# Side-chain swaps in a nanobody against a bacterial toxin

The target is a bacterial toxin, or a domain of one: MKQIRFNQDKNKKLKLTRGISFDEIAEIIKKVKTTTIEHPNKERYPKQRILLAKIRNHIYAVPFVEEVEYIFLKTIYPSEKYTKKLLKVK

The starting binder is a nanobody, numbered sequentially along its chain: QVQLVESGGGLVQAGGSLRLSCAASESLSSFEDIGWFRQAPGPEREFVATIDGEYGGLYYRNSVKGRFTISRDNAKNTVYLQMNNMKPEDTAVYYCAADLKDDGKVGLEDLYWGQGTQVTVSS

In silico complex, binder last:
Amino acid sequence: MKQIRFNQDKNKKLKLTRGISFDEIAEIIKKVKTTTIEHPNKERYPKQRILLAKIRNHIYAVPFVEEVEYIFLKTIYPSEKYTKKLLKVK
Amino acid sequence: QVQLVESGGGLVQAGGSLRLSCAASESLSSFEDIGWFRQAPGPEREFVATIDGEYGGLYYRNSVKGRFTISRDNAKNTVYLQMNNMKPEDTAVYYCAADLKDDGKVGLEDLYWGQGTQVTVSS
């Protein structure tokens, strides 16, 4: 299992302005298998792929860059598309 | 440099609704995040709701989720907060705040802030 890394200043900003953090994402990745998809904008972000993580009944997209020994998380934003696709009414 | 002007505050009865507006001096796409914070007497300013400029993602404090809705009008450089089913604990000065993309700042005091608009919810 590759290590999970991220910018600590970005993590603080996400907590302050979005109420969500890379720490929460890292815990999810350690506990459950997560889906990875190709980045929809490969021209602007050619090296990034996206982790899909479920938090409180919503799917969040987490762009990341994969290196030999670790993955580096870039940001966190909600995905309405994948929330609809992956979270079915029970 | 960045200017944010709030409007729409006032007095409302518990269970009522208000809509706040924040007019920005720049395109909303210039901001990493733009949205609303509030300060009640005593404690520090707290996050309420924001929109990100890159993906249009919406973020809410858990205590307002389902009652408040943040939205935007990109043509007017304006962000709105629709506050429904308001409670006395929502009483606060509401501030529009924003940070620019990739500015390296991490503190609440490093955001660009509006002047604030008073919202009072009576029981």

All structures and binding outcomes here are computed predictions, not measurements.

## 1. T50N

The binder's T50, in CDR2, hydrogen-bonds to the backbone of target T17. With asparagine there, predicted binding goes down. N50 keeps the bond, but binder F47 loses its contact with target G19, so the longer amide may fit less neatly. The starting design remains the baseline.

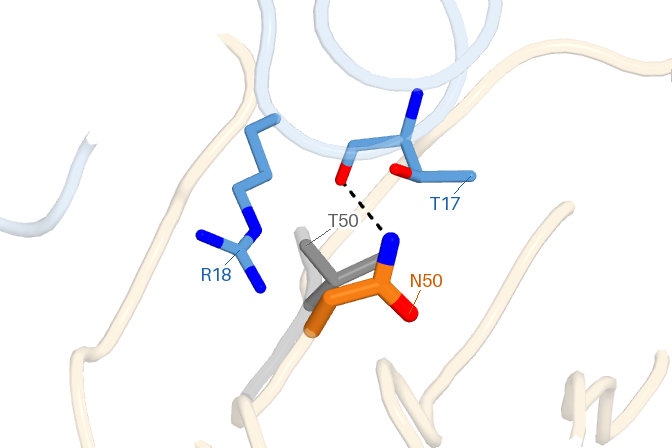
T50N near target T17 and R18, with the old side chain gray, the new one orange and target residues blue. Each close-up shows one of several predicted models, with close polar atoms joined by dashes; the text goes by what most predictions agree on, which may be fewer bonds.

## 2. G57S and V106I

Binder G57 in CDR2 grazes target P78, while V106 in CDR3 rests against target D9. For this variant, predicted affinity falls far below the baseline. No reliable binding pose emerges. Both swaps add bulk, and either might crowd the interface. Neither is kept.

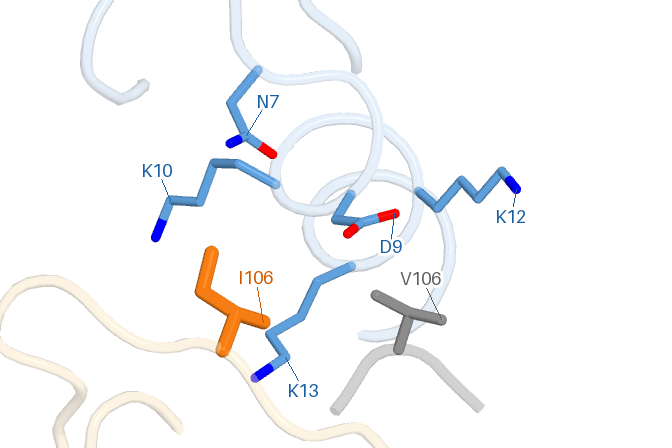
V106I, overlaid on the baseline pose, near target D9, K12 and K13.

## 3. D99L

In CDR3, binder D99 lies against target K13 and forms a salt bridge with it. With D99L in place, the model appears to outbind the baseline.

L99 still contacts K13, which gains a salt bridge to binder E32 and a backbone hydrogen bond with binder D103. Binder V106 picks up target K12, although binder E54 loses its bridge to target R44. Leucine probably suits the lysine's hydrocarbon stem while leaving its charged tip to another partner. This design becomes the baseline.

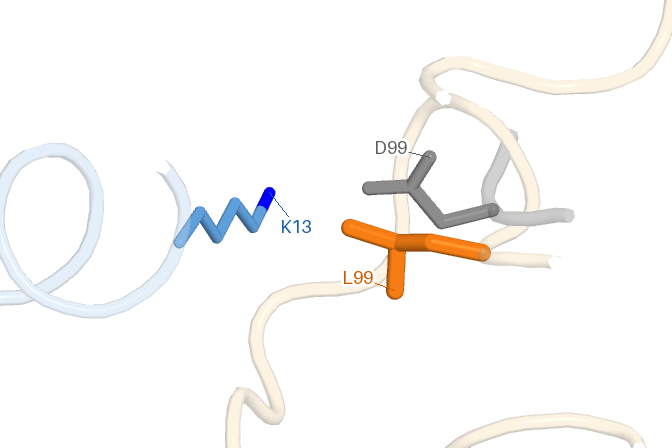
D99L beside target K13.

## 4. Y55N and Y59S

Both tyrosines belong to the binder's CDR2. Y55 leans on target Y77, while Y59 hydrogen-bonds to target R18 and covers R18, Y77 and P78. The predicted effect of the two swaps is severely detrimental. The binder finds no dependable pose, plausibly because small polar side chains cannot replace two broad rings. Both tyrosines stay.

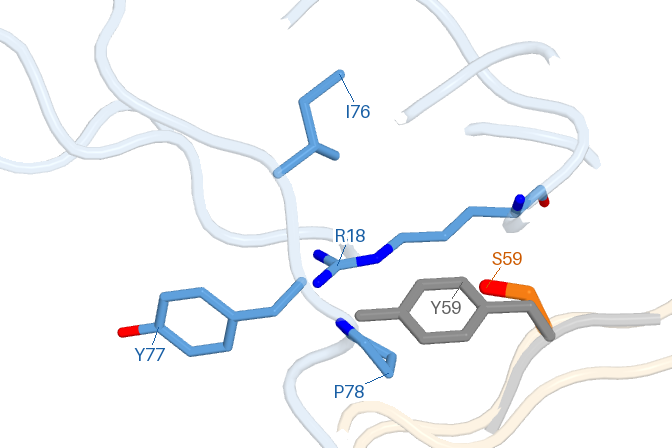
Y59S, overlaid on the baseline pose, near target R18, Y77 and P78.

## 5. Y55A

This swap trims binder Y55 to a methyl group, removing the ring that meets target Y77. Predicted binding is worse than the baseline's. A55 makes no consistent target contact, and binder D52 no longer packs against target R18. Alanine seems too short to reach Y77, and the swap is dropped.

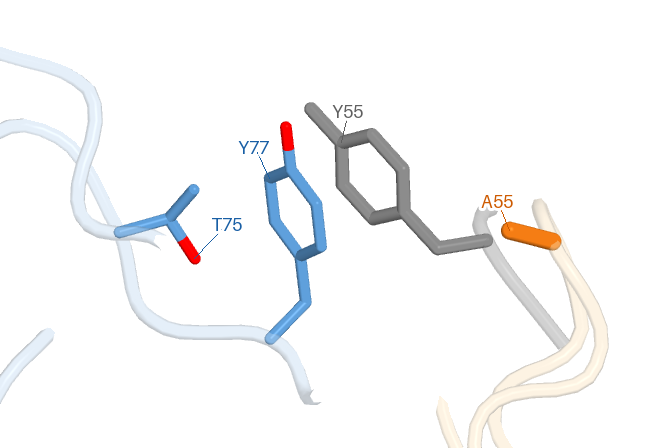
Y55A near target T75 and Y77.

## 6. Y59E

Consider glutamate in place of binder Y59, the ring spanning target R18, Y77 and P78. Predicted affinity is greatly lowered, and no convincing pose remains. An acid could in principle pair with R18, but probably cannot supply the flat surface this patch takes from tyrosine. The baseline stands.

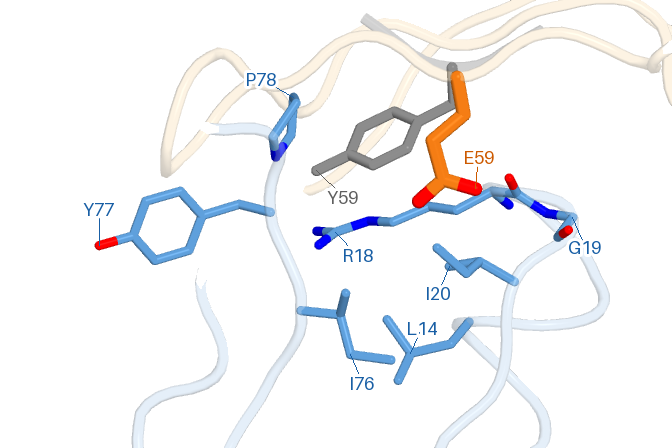
Y59E, overlaid on the baseline pose, near target R18, Y77 and P78.

## 7. Y55F and Y59M

Binder Y55 keeps the ring that meets target Y77 but loses its hydroxyl, while Y59, hydrogen-bonded to target R18, becomes a flexible methionine. Predicted binding goes down steeply. The model cannot place the binder reliably. Losing the ring and hydroxyl at 59 is a likely cause, though Y55F may contribute. Both swaps are discarded.

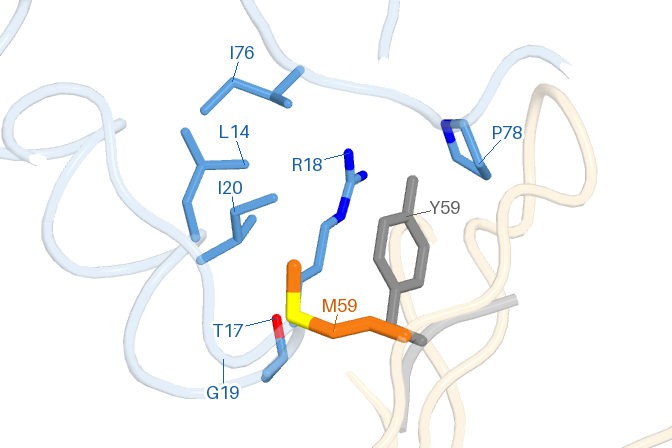
Y59M, overlaid on the baseline pose, near target R18, I76 and P78.

## 8. Y59H

Histidine offers a smaller polar ring where binder Y59 meets target R18, Y77 and P78. For this variant, computed affinity falls well below the baseline. H59 still touches R18 and P78, but loses Y77 and the hydrogen bond to R18. A ring alone seems insufficient without tyrosine's reach and hydroxyl, so Y59 stays.

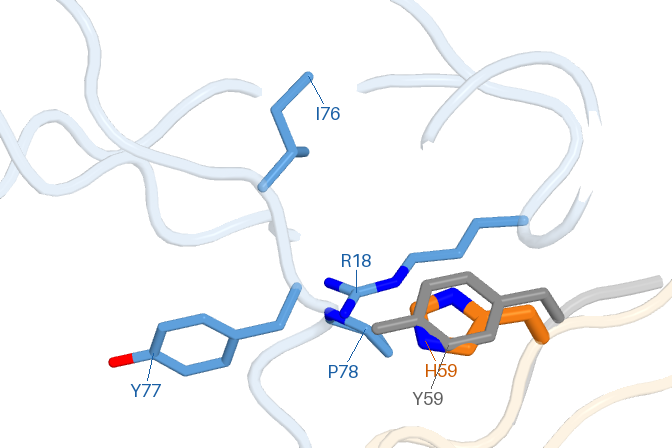
Y59H among target R18, I76, Y77 and P78.

## 9. Y55F and Y59R

Phenylalanine replaces binder Y55 against target Y77, and arginine replaces Y59 against target R18, Y77 and P78. With both in place, the model appears to underperform the baseline badly. There is no credible pose. Repulsion from R18 could add to the cost of losing Y59, but the swaps cannot be separated. Neither carries forward.

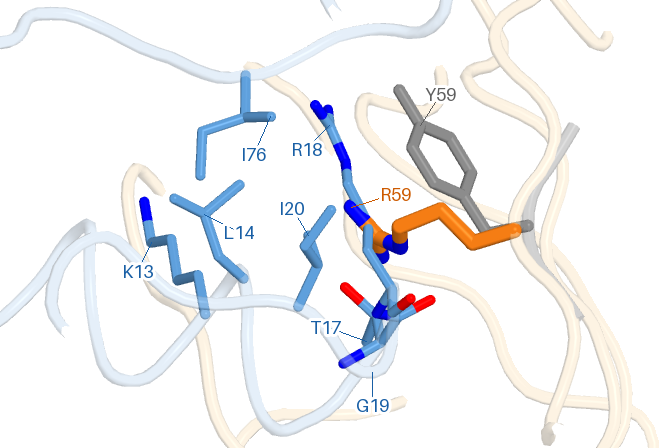
Y59R, overlaid on the baseline pose, near target T17, R18 and I76.

## 10. Y55R and G57S

These swaps change binder Y55, which rests on target Y77, and G57, which only skims target P78. The predicted effect on binding is roughly neutral.

R55 keeps the Y77 contact, as arginine's long, flat-ended side chain can lie along a ring, and S57 settles against P78. Elsewhere, the E32 salt bridge and D103 backbone bond to target K13 disappear, as does binder D52's packing on target R18. Gains and losses may cancel, and the baseline is unchanged. Serine's tolerance here tentatively implicates V106I in design 2.

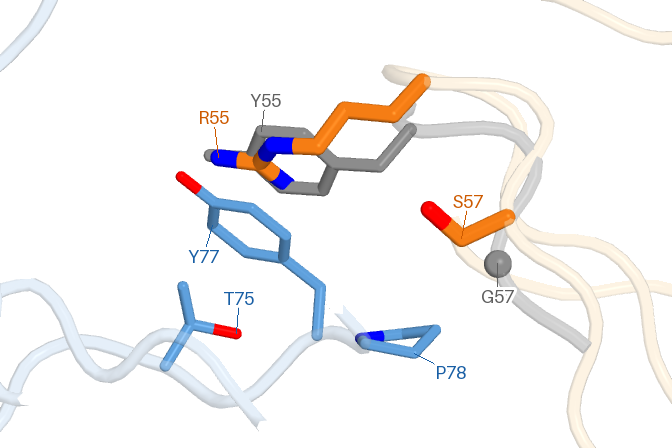
Y55R and G57S near target T75, Y77 and P78.

## 11. Y55F and Y59L

Binder Y55, beside target Y77, again becomes phenylalanine, and leucine takes Y59's place against target R18, Y77 and P78. Predicted binding is much worse than the baseline's, with no trustworthy pose. Hydrophobic bulk probably cannot stand in for Y59, though Y55F has not been tested alone. Both are set aside.

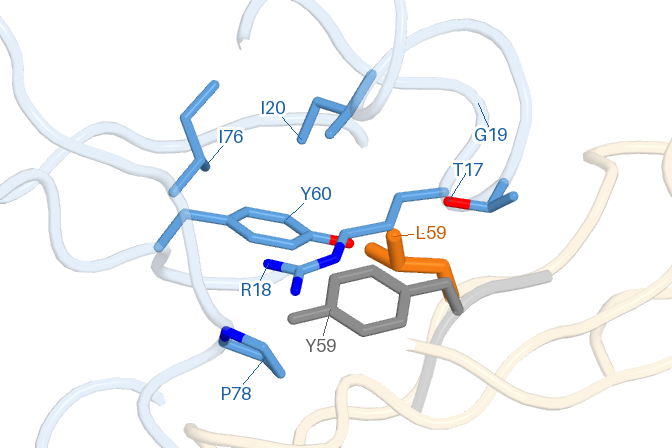
Y59L, overlaid on the baseline pose, near target R18, I76 and P78.

## 12. E32L and G107L

Binder E32 in CDR1 forms salt bridges with target K10 and K13, and G107 in CDR3 brushes target L16. Consider leucine at both positions: predicted affinity is sharply lowered. L32 merely grazes target K10, K13 and R18, and L107 gains no closer hold on L16. The lost charge pairing is a plausible cause, as is losing glycine's flexibility. The baseline stays.

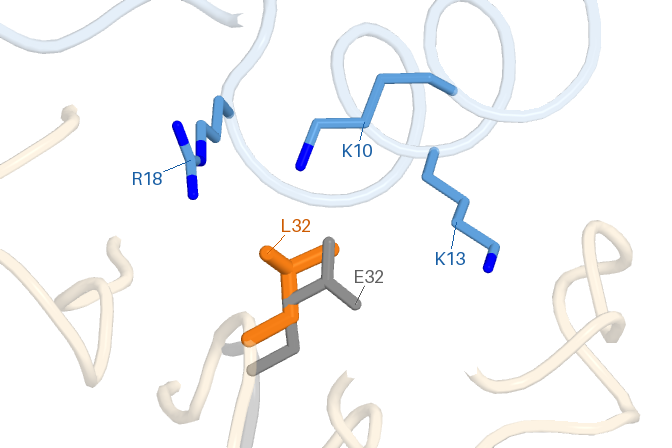
E32L near target K10, K13 and R18.

## 13. Y55D and D103A

Binder Y55 contacts target Y77, and D103 in CDR3 makes a backbone hydrogen bond with target K13. With these swaps, predicted binding goes far down. No pose is reliable. A short acid is probably a poor partner for Y77, and alanine may reshape CDR3, but their shares are unknown. Neither is retained.

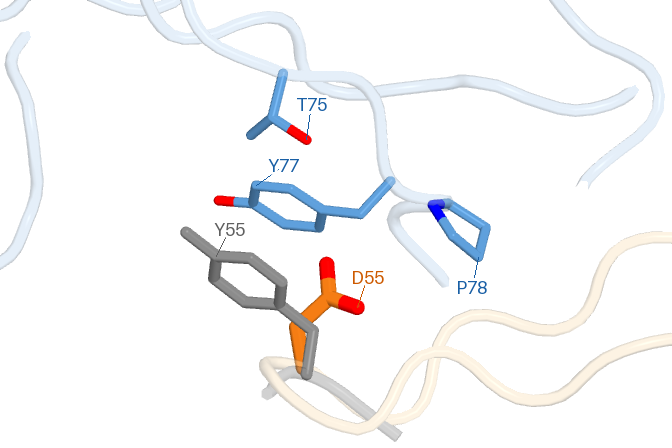
Y55D, overlaid on the baseline pose, near target T75, Y77 and P78.

## 14. Y55R and K101P

Binder Y55 sits against target Y77, while K101 in CDR3 has no consistent target contact. For this variant, predicted affinity rises above the baseline.

R55 holds the Y77 contact, and P101 also lacks a steady partner. Binder L99 and L111 now reach target T17, and D102 takes over from D103 in the backbone bond with target K13. Binder D52's packing on target R18 is lost. Proline may steady CDR3 in a useful shape, which fits the level result with Y55R in design 10, but neither swap is tested alone. Both enter the baseline.

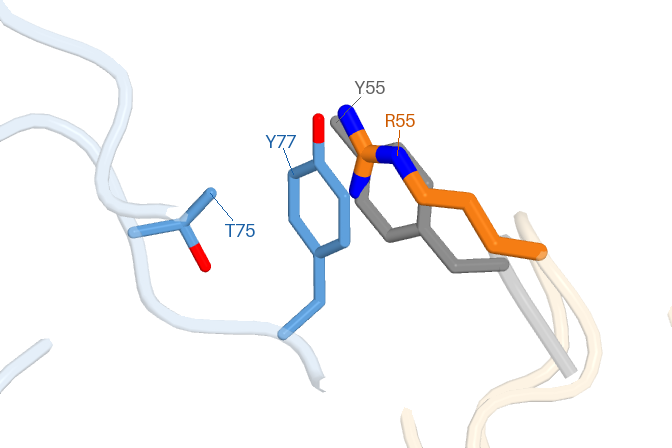
Y55R beside target T75 and Y77.

## 15. G104V

Binder G104 in CDR3 has only a glancing contact with target D9. With G104V in place, the model appears to match the baseline. V104 finds no lasting partner on the target, so the added bulk seems to offer nothing. Glycine stays.

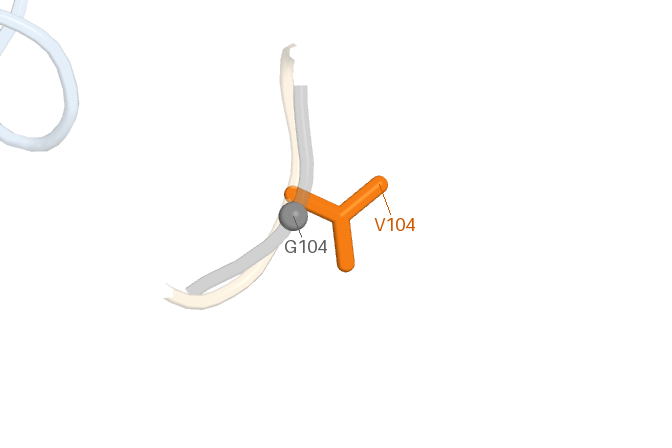
G104V, with no target residue close enough to be drawn.

## 16. D52E

Binder D52 in CDR2 just brushes target R18, and glutamate extends it by one carbon. The predicted effect on binding is strongly detrimental. E52 packs against R18 and gains a salt bridge with it, while binder L111 loses target T17. These contacts do not explain so large a drop. The swap is not kept.

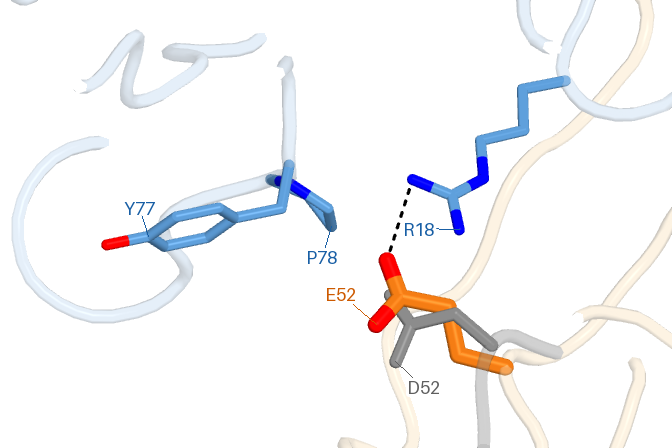
D52E near target R18, Y77 and P78.

## What this target wants

Design 14 is the best overall, carrying Y55R, D99L and K101P, and is predicted to bind far better than the starting nanobody.

Its sequence is: QVQLVESGGGLVQAGGSLRLSCAASESLSSFEDIGWFRQAPGPEREFVATIDGERGGLYYRNSVKGRFTISRDNAKNTVYLQMNNMKPEDTAVYYCAALLPDDGKVGLEDLYWGQGTQVTVSS

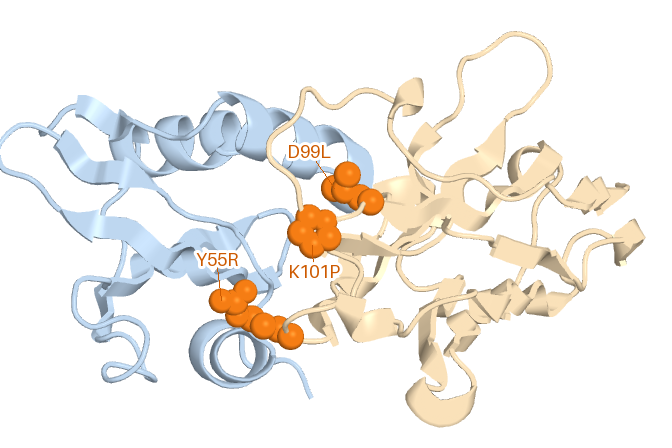
The whole final complex, with the target pale blue, the binder pale orange and the changed side chains as orange spheres.

The predictions favor tyrosine at binder position 59 above all, where it hydrogen-bonds to target R18 and covers R18, I20, Y77 and P78. Every design that replaces it fares far worse. Position 55 seems to need a long or broad side chain, arginine or tyrosine, to reach target Y77.

Along the target's helical face, the models favor acids opposite the positive charges: binder E32 for K10 and K13, and D33 for R18. Nonpolar side chains cover the rest, with binder F37, F47, L99, V106, L108 and L111 lying over target K13 and L16 through G19. Binder T50 bonds to the T17 backbone, and N62 to target R56. Proline at 101 is favored in combination with R55.

The predictions argue against alanine at 55, asparagine at 50 and glutamate at 52, and against the pairs E32L with G107L, G57S with V106I, and Y55D with D103A. They also caution against judging a swap by its own salt bridges: D99L gives one up and improves predicted binding, while D52E adds one and weakens it.